Designing a minibinder against bacterial uridylate kinase

This site on bacterial uridylate kinase posed a problem of mixed chemistry. Its helices and loops presented aliphatic and aromatic side chains interspersed with charged and polar groups. A binder had to cover the greasy surface while compensating any polar groups it took away from water.

The target sequence was: MEKSSNKPLDVDEGLLLKLSGEVFIDKVVCEGILEELVLLSGKVRFSLLLGGGNHIRGAHSGRTGEARVFADRMGMIGTLLNGLWLESMLRDRGVNAVHMSAVPLEWIKAYDPVRARELFSEKRVLIFTGGTGLPYFSTDTSAVLRAVEIGAKRVLKGTNVKGVYAEDPKRNPRAQFFPELTYTEALARNLSIMDQTAFSLAREHDLVIQVFDVFHPENIFHILRGECIGTIVKRGEE

The starting binder, 69 residues long, was: SFEELSKEVEEKLKSSKLNEKERKIFMEILDEIQDLYKESPPEDSEEVENLFEFMLKRLMKLMKKMAKQ

In silico complex, binder last:
């Protein structure tokens, strides 16, 4: 059977992988991701945006105003720790990734969109942390923004579920799974793929969003081979 | 406790075999964590306290890893 998405990805397409902090807790998953990143280094335009983790998100859920700003600052620090760790682990494996922080710190390289775009075109592995550097923006919005800024055309949202369903499959085991969607279909169905800010920005810049289960890190390899992994969201034919 | 773990991280940072750039990075992160702890809403959510301790433990683990390089 021939699938429309069974082609190897174009190396000039450029990818940004959004990783939740939870992947750094599971040793087996993390090692699998590291193996994939080592294989991709120098071969594909590939970057990462790191989240802080569910621990931090759970602690500040429902907070507003000053408490929300405080919680967002904690989350930003969490992403820095994940970034430093990932950079170190890649260095151990011969990959000299470039870690850039949106949080203004003296001793960590500051995010610079011009420099990031240059390094991305050179196929250096980039690690983005600190979100946007501003409170209230989600890590999904940060990932889309960074992708647009560096010229990546596909955002890979690494999650712990297969992809996008019509409703929560844990509540309804018969929930419809969507291997492909257009932006219009996703909006019409009110599907929760990303927050509205992130989704709108991605749509405006004609990005491909691919939601997949990163807790099976071999899925990264399968995606690069053009296999139908998870849910692909893109602009439909007009 | 946060204060005990924070002091332990601080002492380890001063005595570690980290290079100077690494030491400065970790010191700056530790300072941010300590400042956030002081600014936290009156505390005393055990949940928030545990979160700060979790962050310090992750920092310590990272420091130990990089000191071996």
């Amino acid at each position: 059977m021939e699938k429309s998405s069974n082609k190897p990805l174009d190396v000039d397409e450029g990818l940004l992988l959004k990783l939740s902090g939870e992947v750094f807790i599971d040793k087996v998953v993390c090692e699998g991701i590291l193996e994939e990143l080592v294989l991709l280094s120098g071969k594909v335009r590939f970057s990462l945006l790191l989240g802080g983790g569910n621990h931090i998100r759970g602690a500040h859920s429902g907070r507003t105003g000053e408490a929300r700003v405080f919680a967002d600052r904690m989350g930003m620090i969490g992403t820095l720790l994940n970034g430093l760790w990932l950079e170190s682990m890649l260095r151990d494996r011969g990959v000299n990734a470039v870690h850039m922080s949106a949080v203004p710190l003296e001793w960590i390289k500051a995010y610079d969109p011009v420099r990031a775009r240059e390094l991305f075109s050179e196929k250096r592995v980039l690690i983005f942390t600190g979100g946007t550097g501003l409170p209230y923006f989600s890590t999904d919005t940060s990932a889309v923004l960074r992708a647009v800024e560096i010229g990546a055309k596909r955002v890979l949202k690494g999650t712990n579920v297969k992809g996008v369903y019509a409703e929560d499959p844990k509540r309804n085991p018969r929930a419809q799974f969507f291997p492909e969607l257009t932006y219009t279909e996703a909006l019409a169905r009110n599907l929760s793929i990303m927050d509205q800010t992130a989704f709108s920005l991605a749509r405006e810049h004609d990005l491909v969003i691919q939601v997949f289960d990163v807790f099976h890190p071999e899925n990264i390899f399968h995606i690069l081979r053009g296999e139908c992994i998870g849910t692909i969201v893109k602009r439909g034919e007009e | 406790s946060f204060e005990e773990l924070s002091k332990e991280v601080e002492e380890k940072l001063k005595s570690s075999k980290l290079n100077e750039k690494e030491r400065k990075i970790f010191m700056e992160i530790l300072d941010e964590i300590q400042d956030l702890y002081k600014e936290s809403p009156p505390e005393d959510s055990e949940e928030v306290e545990n979160l700060f301790e979790f962050m310090l433990k992750r920092l310590m683990k990272l420091m130990k890893k990089m000191a071996k390089q």

Every structure and every effect on binding described here was computed by a predictive model, and none was measured.

The starting binder met the target mainly through its second and third helices. The second ran from target W107 toward target F70, and the third returned past target H55, L81 and W85 to S88. Each mutant was made from the running best and compared with it.

L51I+F54N, in the binder's third helix, was predicted to bind better than the start. L51 had touched target H55, I56 and M74, whereas the isoleucine kept only I56, and binder M55 now reached M74. F54 had rested against target H55, but the asparagine found no steady partner. These contacts did not readily explain the gain, and neither substitution was tested alone. Both were carried forward in the new running best.

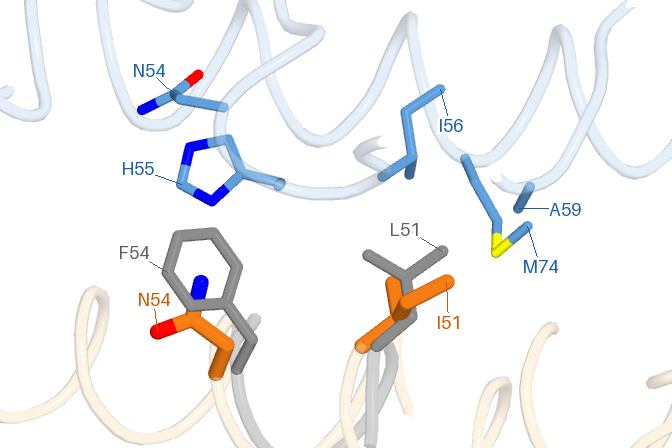
Binder L51I+F54N, with old side chains in gray and new ones in orange, is shown beside target N54, H55, I56, A59 and M74 in blue. These views use one predicted model apiece and draw its polar contacts as dashes; the discussion ignores those that don't recur across predictions.

With K24R, in the second helix, predicted binding was essentially unchanged. Lysine and arginine both lay against target W107. Each offers a long chain ending in a positive charge, which can suit an aromatic face, so the two were probably interchangeable here. The running best kept K24.

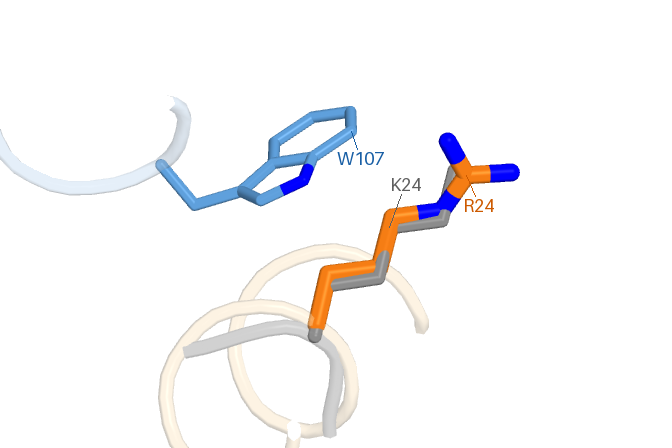
Binder K24R is shown with target W107.

Q69R, at the binder's C-terminus, was expected to hurt. Although the glutamine had hydrogen-bonded to target S88 and D92 in the starting model, it had no steady contact in the running best, and neither did the arginine. Binder K65 lost its packing against target S88 while binder R58 gained target L81, leaving the cause unclear.

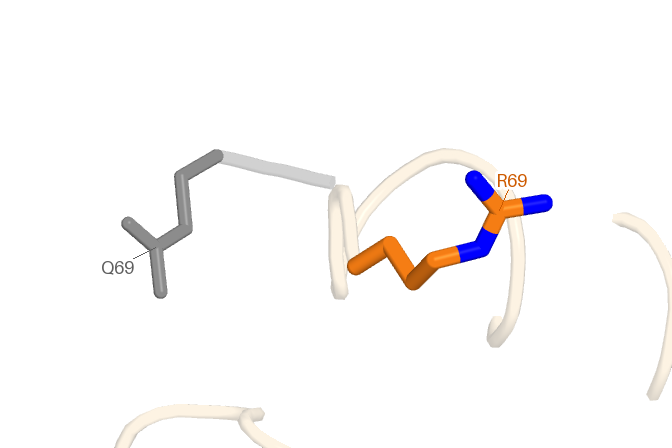
Binder Q69R is shown with the old binder laid onto the new pose and no target residue near enough to draw.

E28M, in the second helix, was predicted to bind far more weakly. The glutamate had lain along target L105, E106 and W107 and formed hydrogen bonds to the backbone of the latter two. Methionine still touched L105 and W107 but made neither bond. A carboxylate is a good acceptor for backbone NH groups, so this loop probably needed a polar partner more than extra hydrophobic surface.

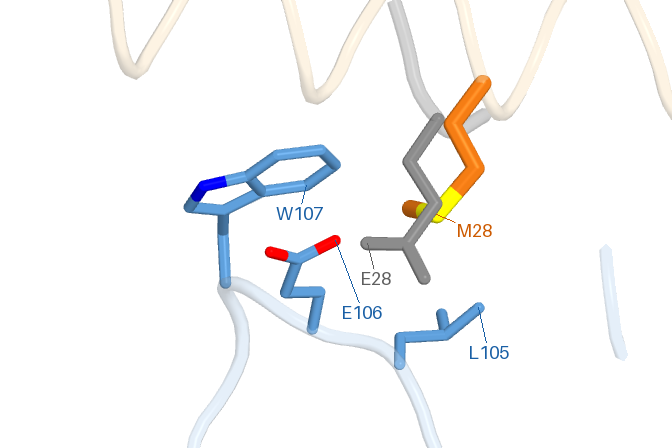
Binder E28M is shown beside target L105, E106 and W107.

For L36D+M55T, the predicted effect was strongly negative, and the binder could not be placed with confidence. In the running best, L36 on the second helix had nestled among target F70, R73, M74 and I77, while M55 on the third touched target M74 and L81. Burying a charge at one position and putting a short polar residue at the other plausibly disrupted this hydrophobic patch, though their shares could not be separated.

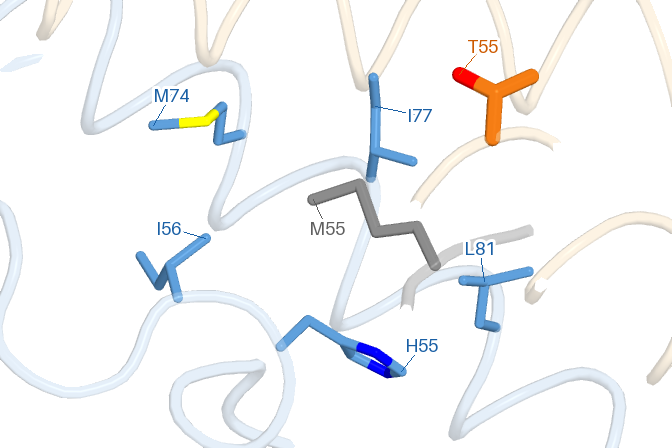
Binder M55T is shown with the mutant laid onto the earlier design's pose, near target H55, I56, M74, I77 and L81.

I33F+K65L was predicted to bind much worse and gave no reliable binding arrangement. I33, on the second helix, had contacted target I77. K65, near the end of the third, had lain against target S88 and M89, with a hydrogen bond to S88 and a salt bridge to D92. Leucine could supply neither polar interaction, and phenylalanine may have been too bulky, but either change might have been responsible.

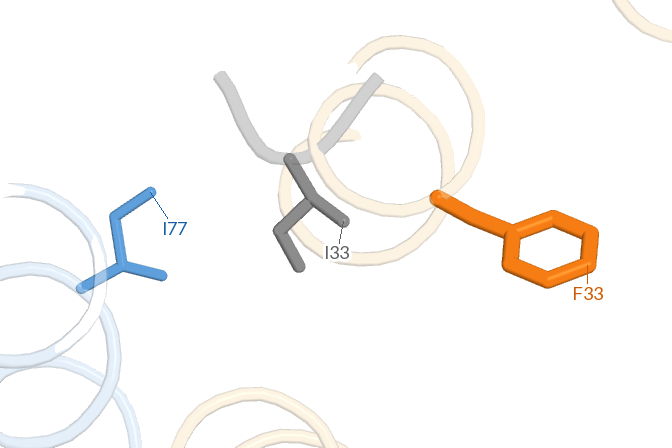
Binder I33F is shown near target I77, with the mutant superimposed on the earlier design's pose.

P41K+L62Y reduced predicted binding. P41, in the loop between the two contacting helices, had touched target F70, and lysine made no lasting contact there. On the third helix, L62 had met target L84 and W85. Tyrosine kept W85, exchanged L84 for L81 and hydrogen-bonded to target N82. Meanwhile binder L59 lost target L81, and binder K65 lost target S88. The new hydrogen bond apparently did not repay the losses around it.

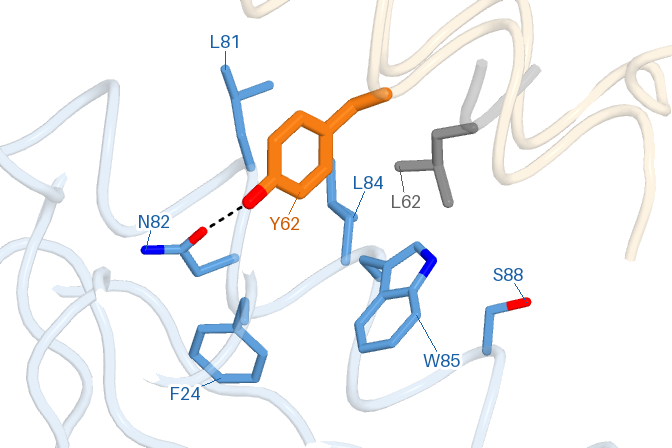
Binder L62Y is shown among target L81, N82, L84, W85 and S88.

P41E+M66L was predicted to bind more weakly. Glutamate, like lysine, gave up the proline's contact with target F70. At the end of the third helix, M66 had leaned on target S88, whereas leucine only grazed S88 and R91. Gains elsewhere, including a hydrogen bond from binder R58 to target H55, did not compensate. Proline's rigid ring may have helped shape the loop, although it was never replaced alone.

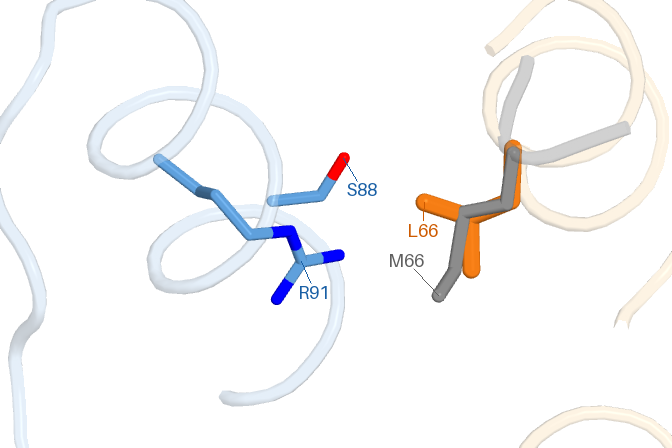
Binder M66L is shown with target S88 and R91.

L36V+L62R was expected to hurt greatly. The shorter valine retained target F70, R73 and M74 but no longer reached I77. Arginine kept target W85 but lost L84, and binder K65 came away from target S88 and M89. Both substitutions thus removed contact with an aliphatic target residue, suggesting that the leucines had offered a better combination of reach and hydrophobicity.

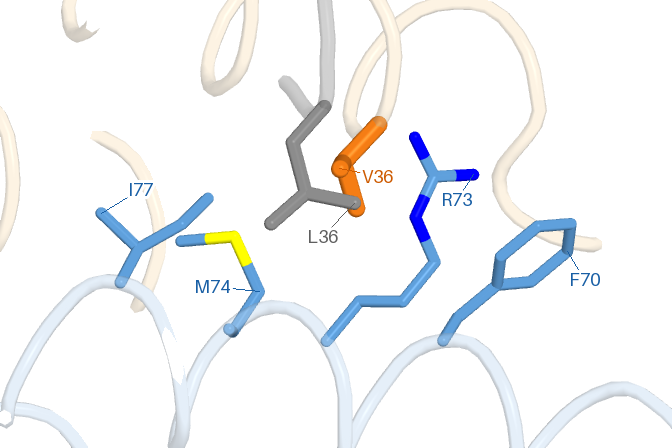
Binder L36V is shown among target F70, R73, M74 and I77.

With L36F+E39L, both on the second helix, predicted binding was sharply reduced. Phenylalanine lost target I77 just as valine had, despite being larger, which hinted that shape mattered more than bulk at binder position 36. Leucine at position 39 touched target F70 but removed the glutamate's salt bridge to target R73. That lost charge pairing could also have accounted for the decline.

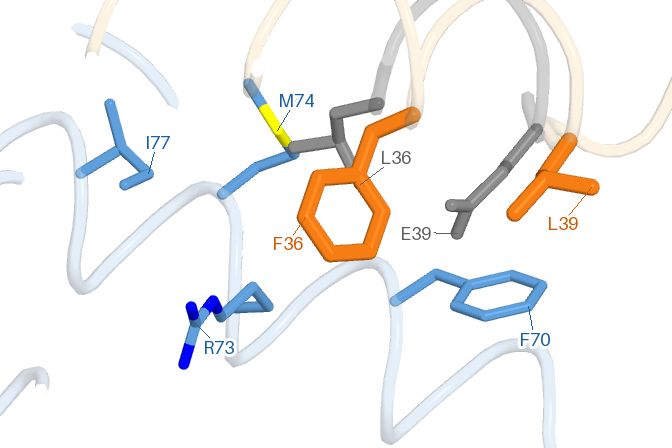
Binder L36F+E39L is shown against target F70, R73, M74 and I77.

E28L+E39A was predicted to bind far worse. Leucine only brushed target W107 and made no hydrogen bonds to the loop backbone, while binder I25 lost target L84. Alanine touched target F70 but could not pair with R73. The second helix had lost a polar anchor at each end of its contact surface, and a salt bridge gained between binder E32 and target R73 seemed insufficient to replace them.

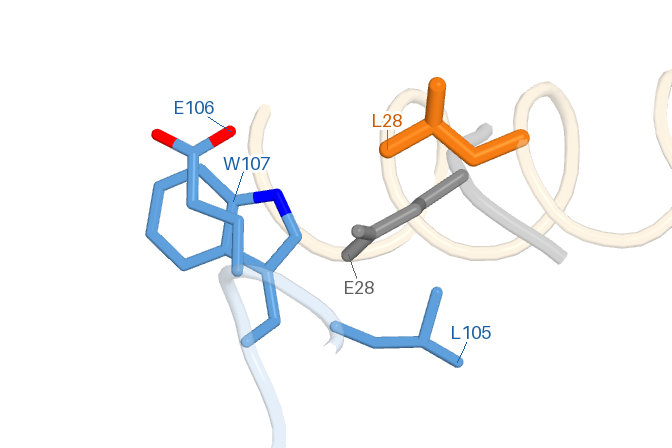
Binder E28L is shown next to target L105, E106 and W107.

The predicted effect of E28D+E39D was negative. Both side chains kept their charge but became one carbon shorter. D28 lost the backbone hydrogen bonds and sat near the like charge of target E106, while D39 lost the salt bridge to target R73 and merely skimmed F70. Charge alone appeared inadequate without the length to deliver it to a partner.

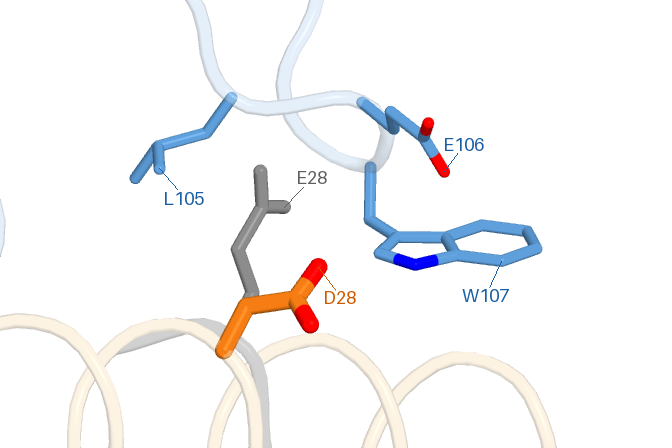
Binder D28, from the substitution E28D, is shown with target L105, E106 and W107.

E28H was predicted to bind worse. Histidine touched only target L105 and formed neither backbone hydrogen bond. Binder K21 gained target W107, while binder I25 lost target L84. The penalty was smaller than with methionine, perhaps because a polar side chain was better tolerated beside the loop, but histidine did not reproduce the glutamate's interactions.

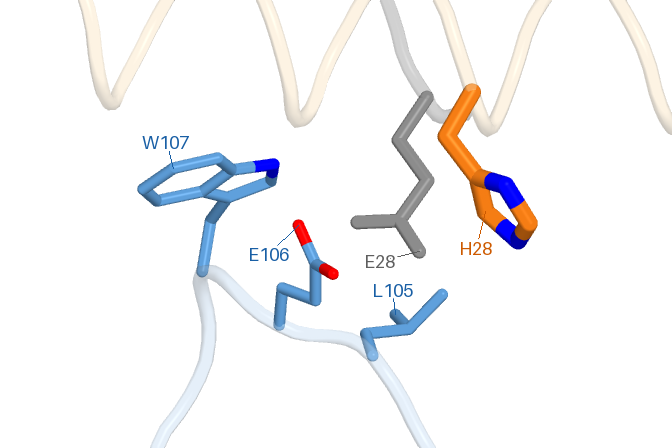
Binder E28H is shown alongside target L105, E106 and W107.

I33L+F52H greatly reduced predicted binding, leaving no trustworthy model of the complex. F52, on the third helix, had pressed against target F70 and M74, and the smaller, more polar histidine was probably a poor match for them. Leucine preserved the hydrophobicity of I33 but changed its branching beside target I77. Both mutants that altered I33 fared very badly, so even this conservative substitution could not be assumed harmless.

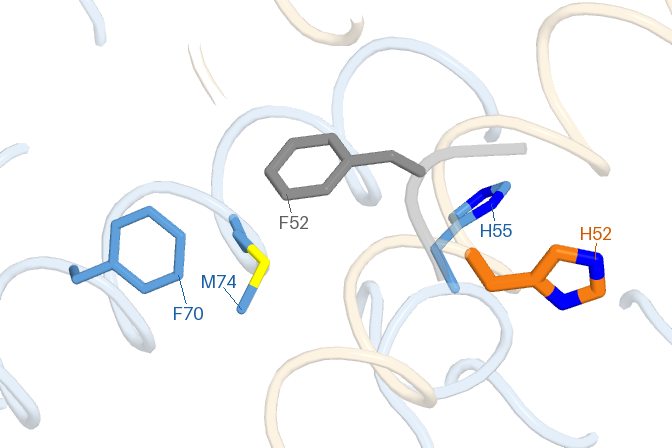
Binder F52H is shown near target H55, F70 and M74, with the mutant laid onto the earlier design's pose.

R58Y, in the third helix, was predicted to bind more tightly. Arginine had touched target H55 and hydrogen-bonded to N82. Tyrosine gave up that bond and lay against both H55 and L81. Binder V48 also gained target F70 and binder M55 gained target I77, although binder L59 lost L81. An aromatic ring probably suited the surface between a histidine and a leucine better than a flexible, charged chain. This mutant became the running best.

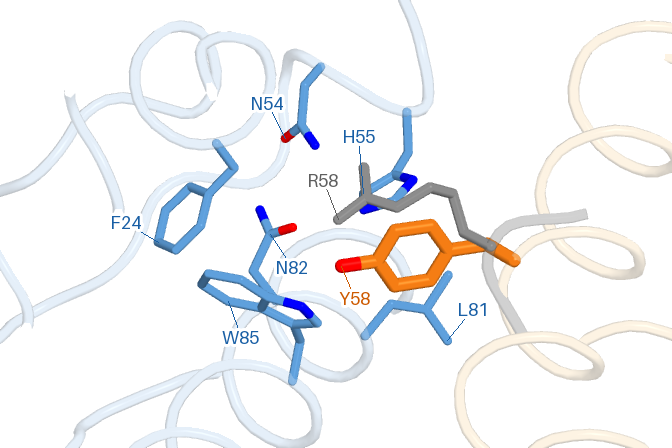
Binder R58Y is shown among target F24, N54, H55, L81, N82 and W85.

The best design overall carried L51I+F54N+R58Y. It had a confidently modelled interface and was predicted to bind far better than the start.

Its sequence was: SFEELSKEVEEKLKSSKLNEKERKIFMEILDEIQDLYKESPPEDSEEVENIFENMLKYLMKLMKKMAKQ

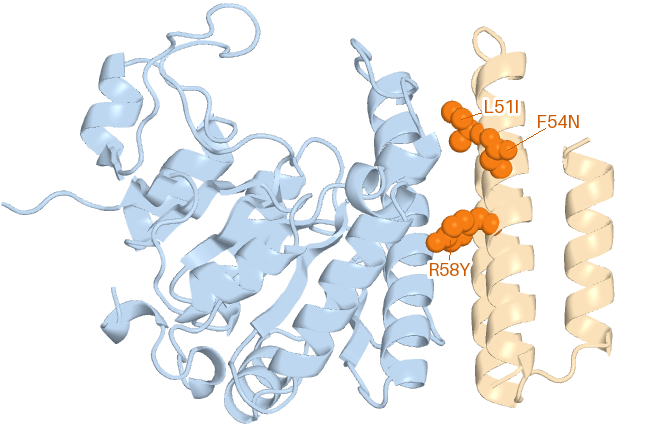
The whole final complex is shown with the target in pale blue, the binder in pale orange and the side chains that differ from the start as orange spheres.

Taken together, the predictions favored a closely fitted hydrophobic center. Binder I33, L36, F52 and M55 covered the target patch around F70, M74 and I77, with P41 beside F70, while binder I25 and L62 met target L84 and its neighbors. Support for most of these came from paired substitutions, and I25 was never varied. The clearest single gain came from tyrosine at binder position 58, against target H55 and L81. Isoleucine at 51 and asparagine at 54 were favored as a pair.

Around that center, the predictions favored polar side chains long enough to reach specific partners. The best supported was binder E28, which bonded to the backbone of target E106 and W107. Binder E39 against target R73, and binder K65 against target S88 and D92, also appeared worth keeping, while position 24 accepted lysine or arginine. The changes to avoid were shortening those anchors or making them hydrophobic, adding charge to the greasy center, and replacing L36 with a side chain that no longer reached target I77.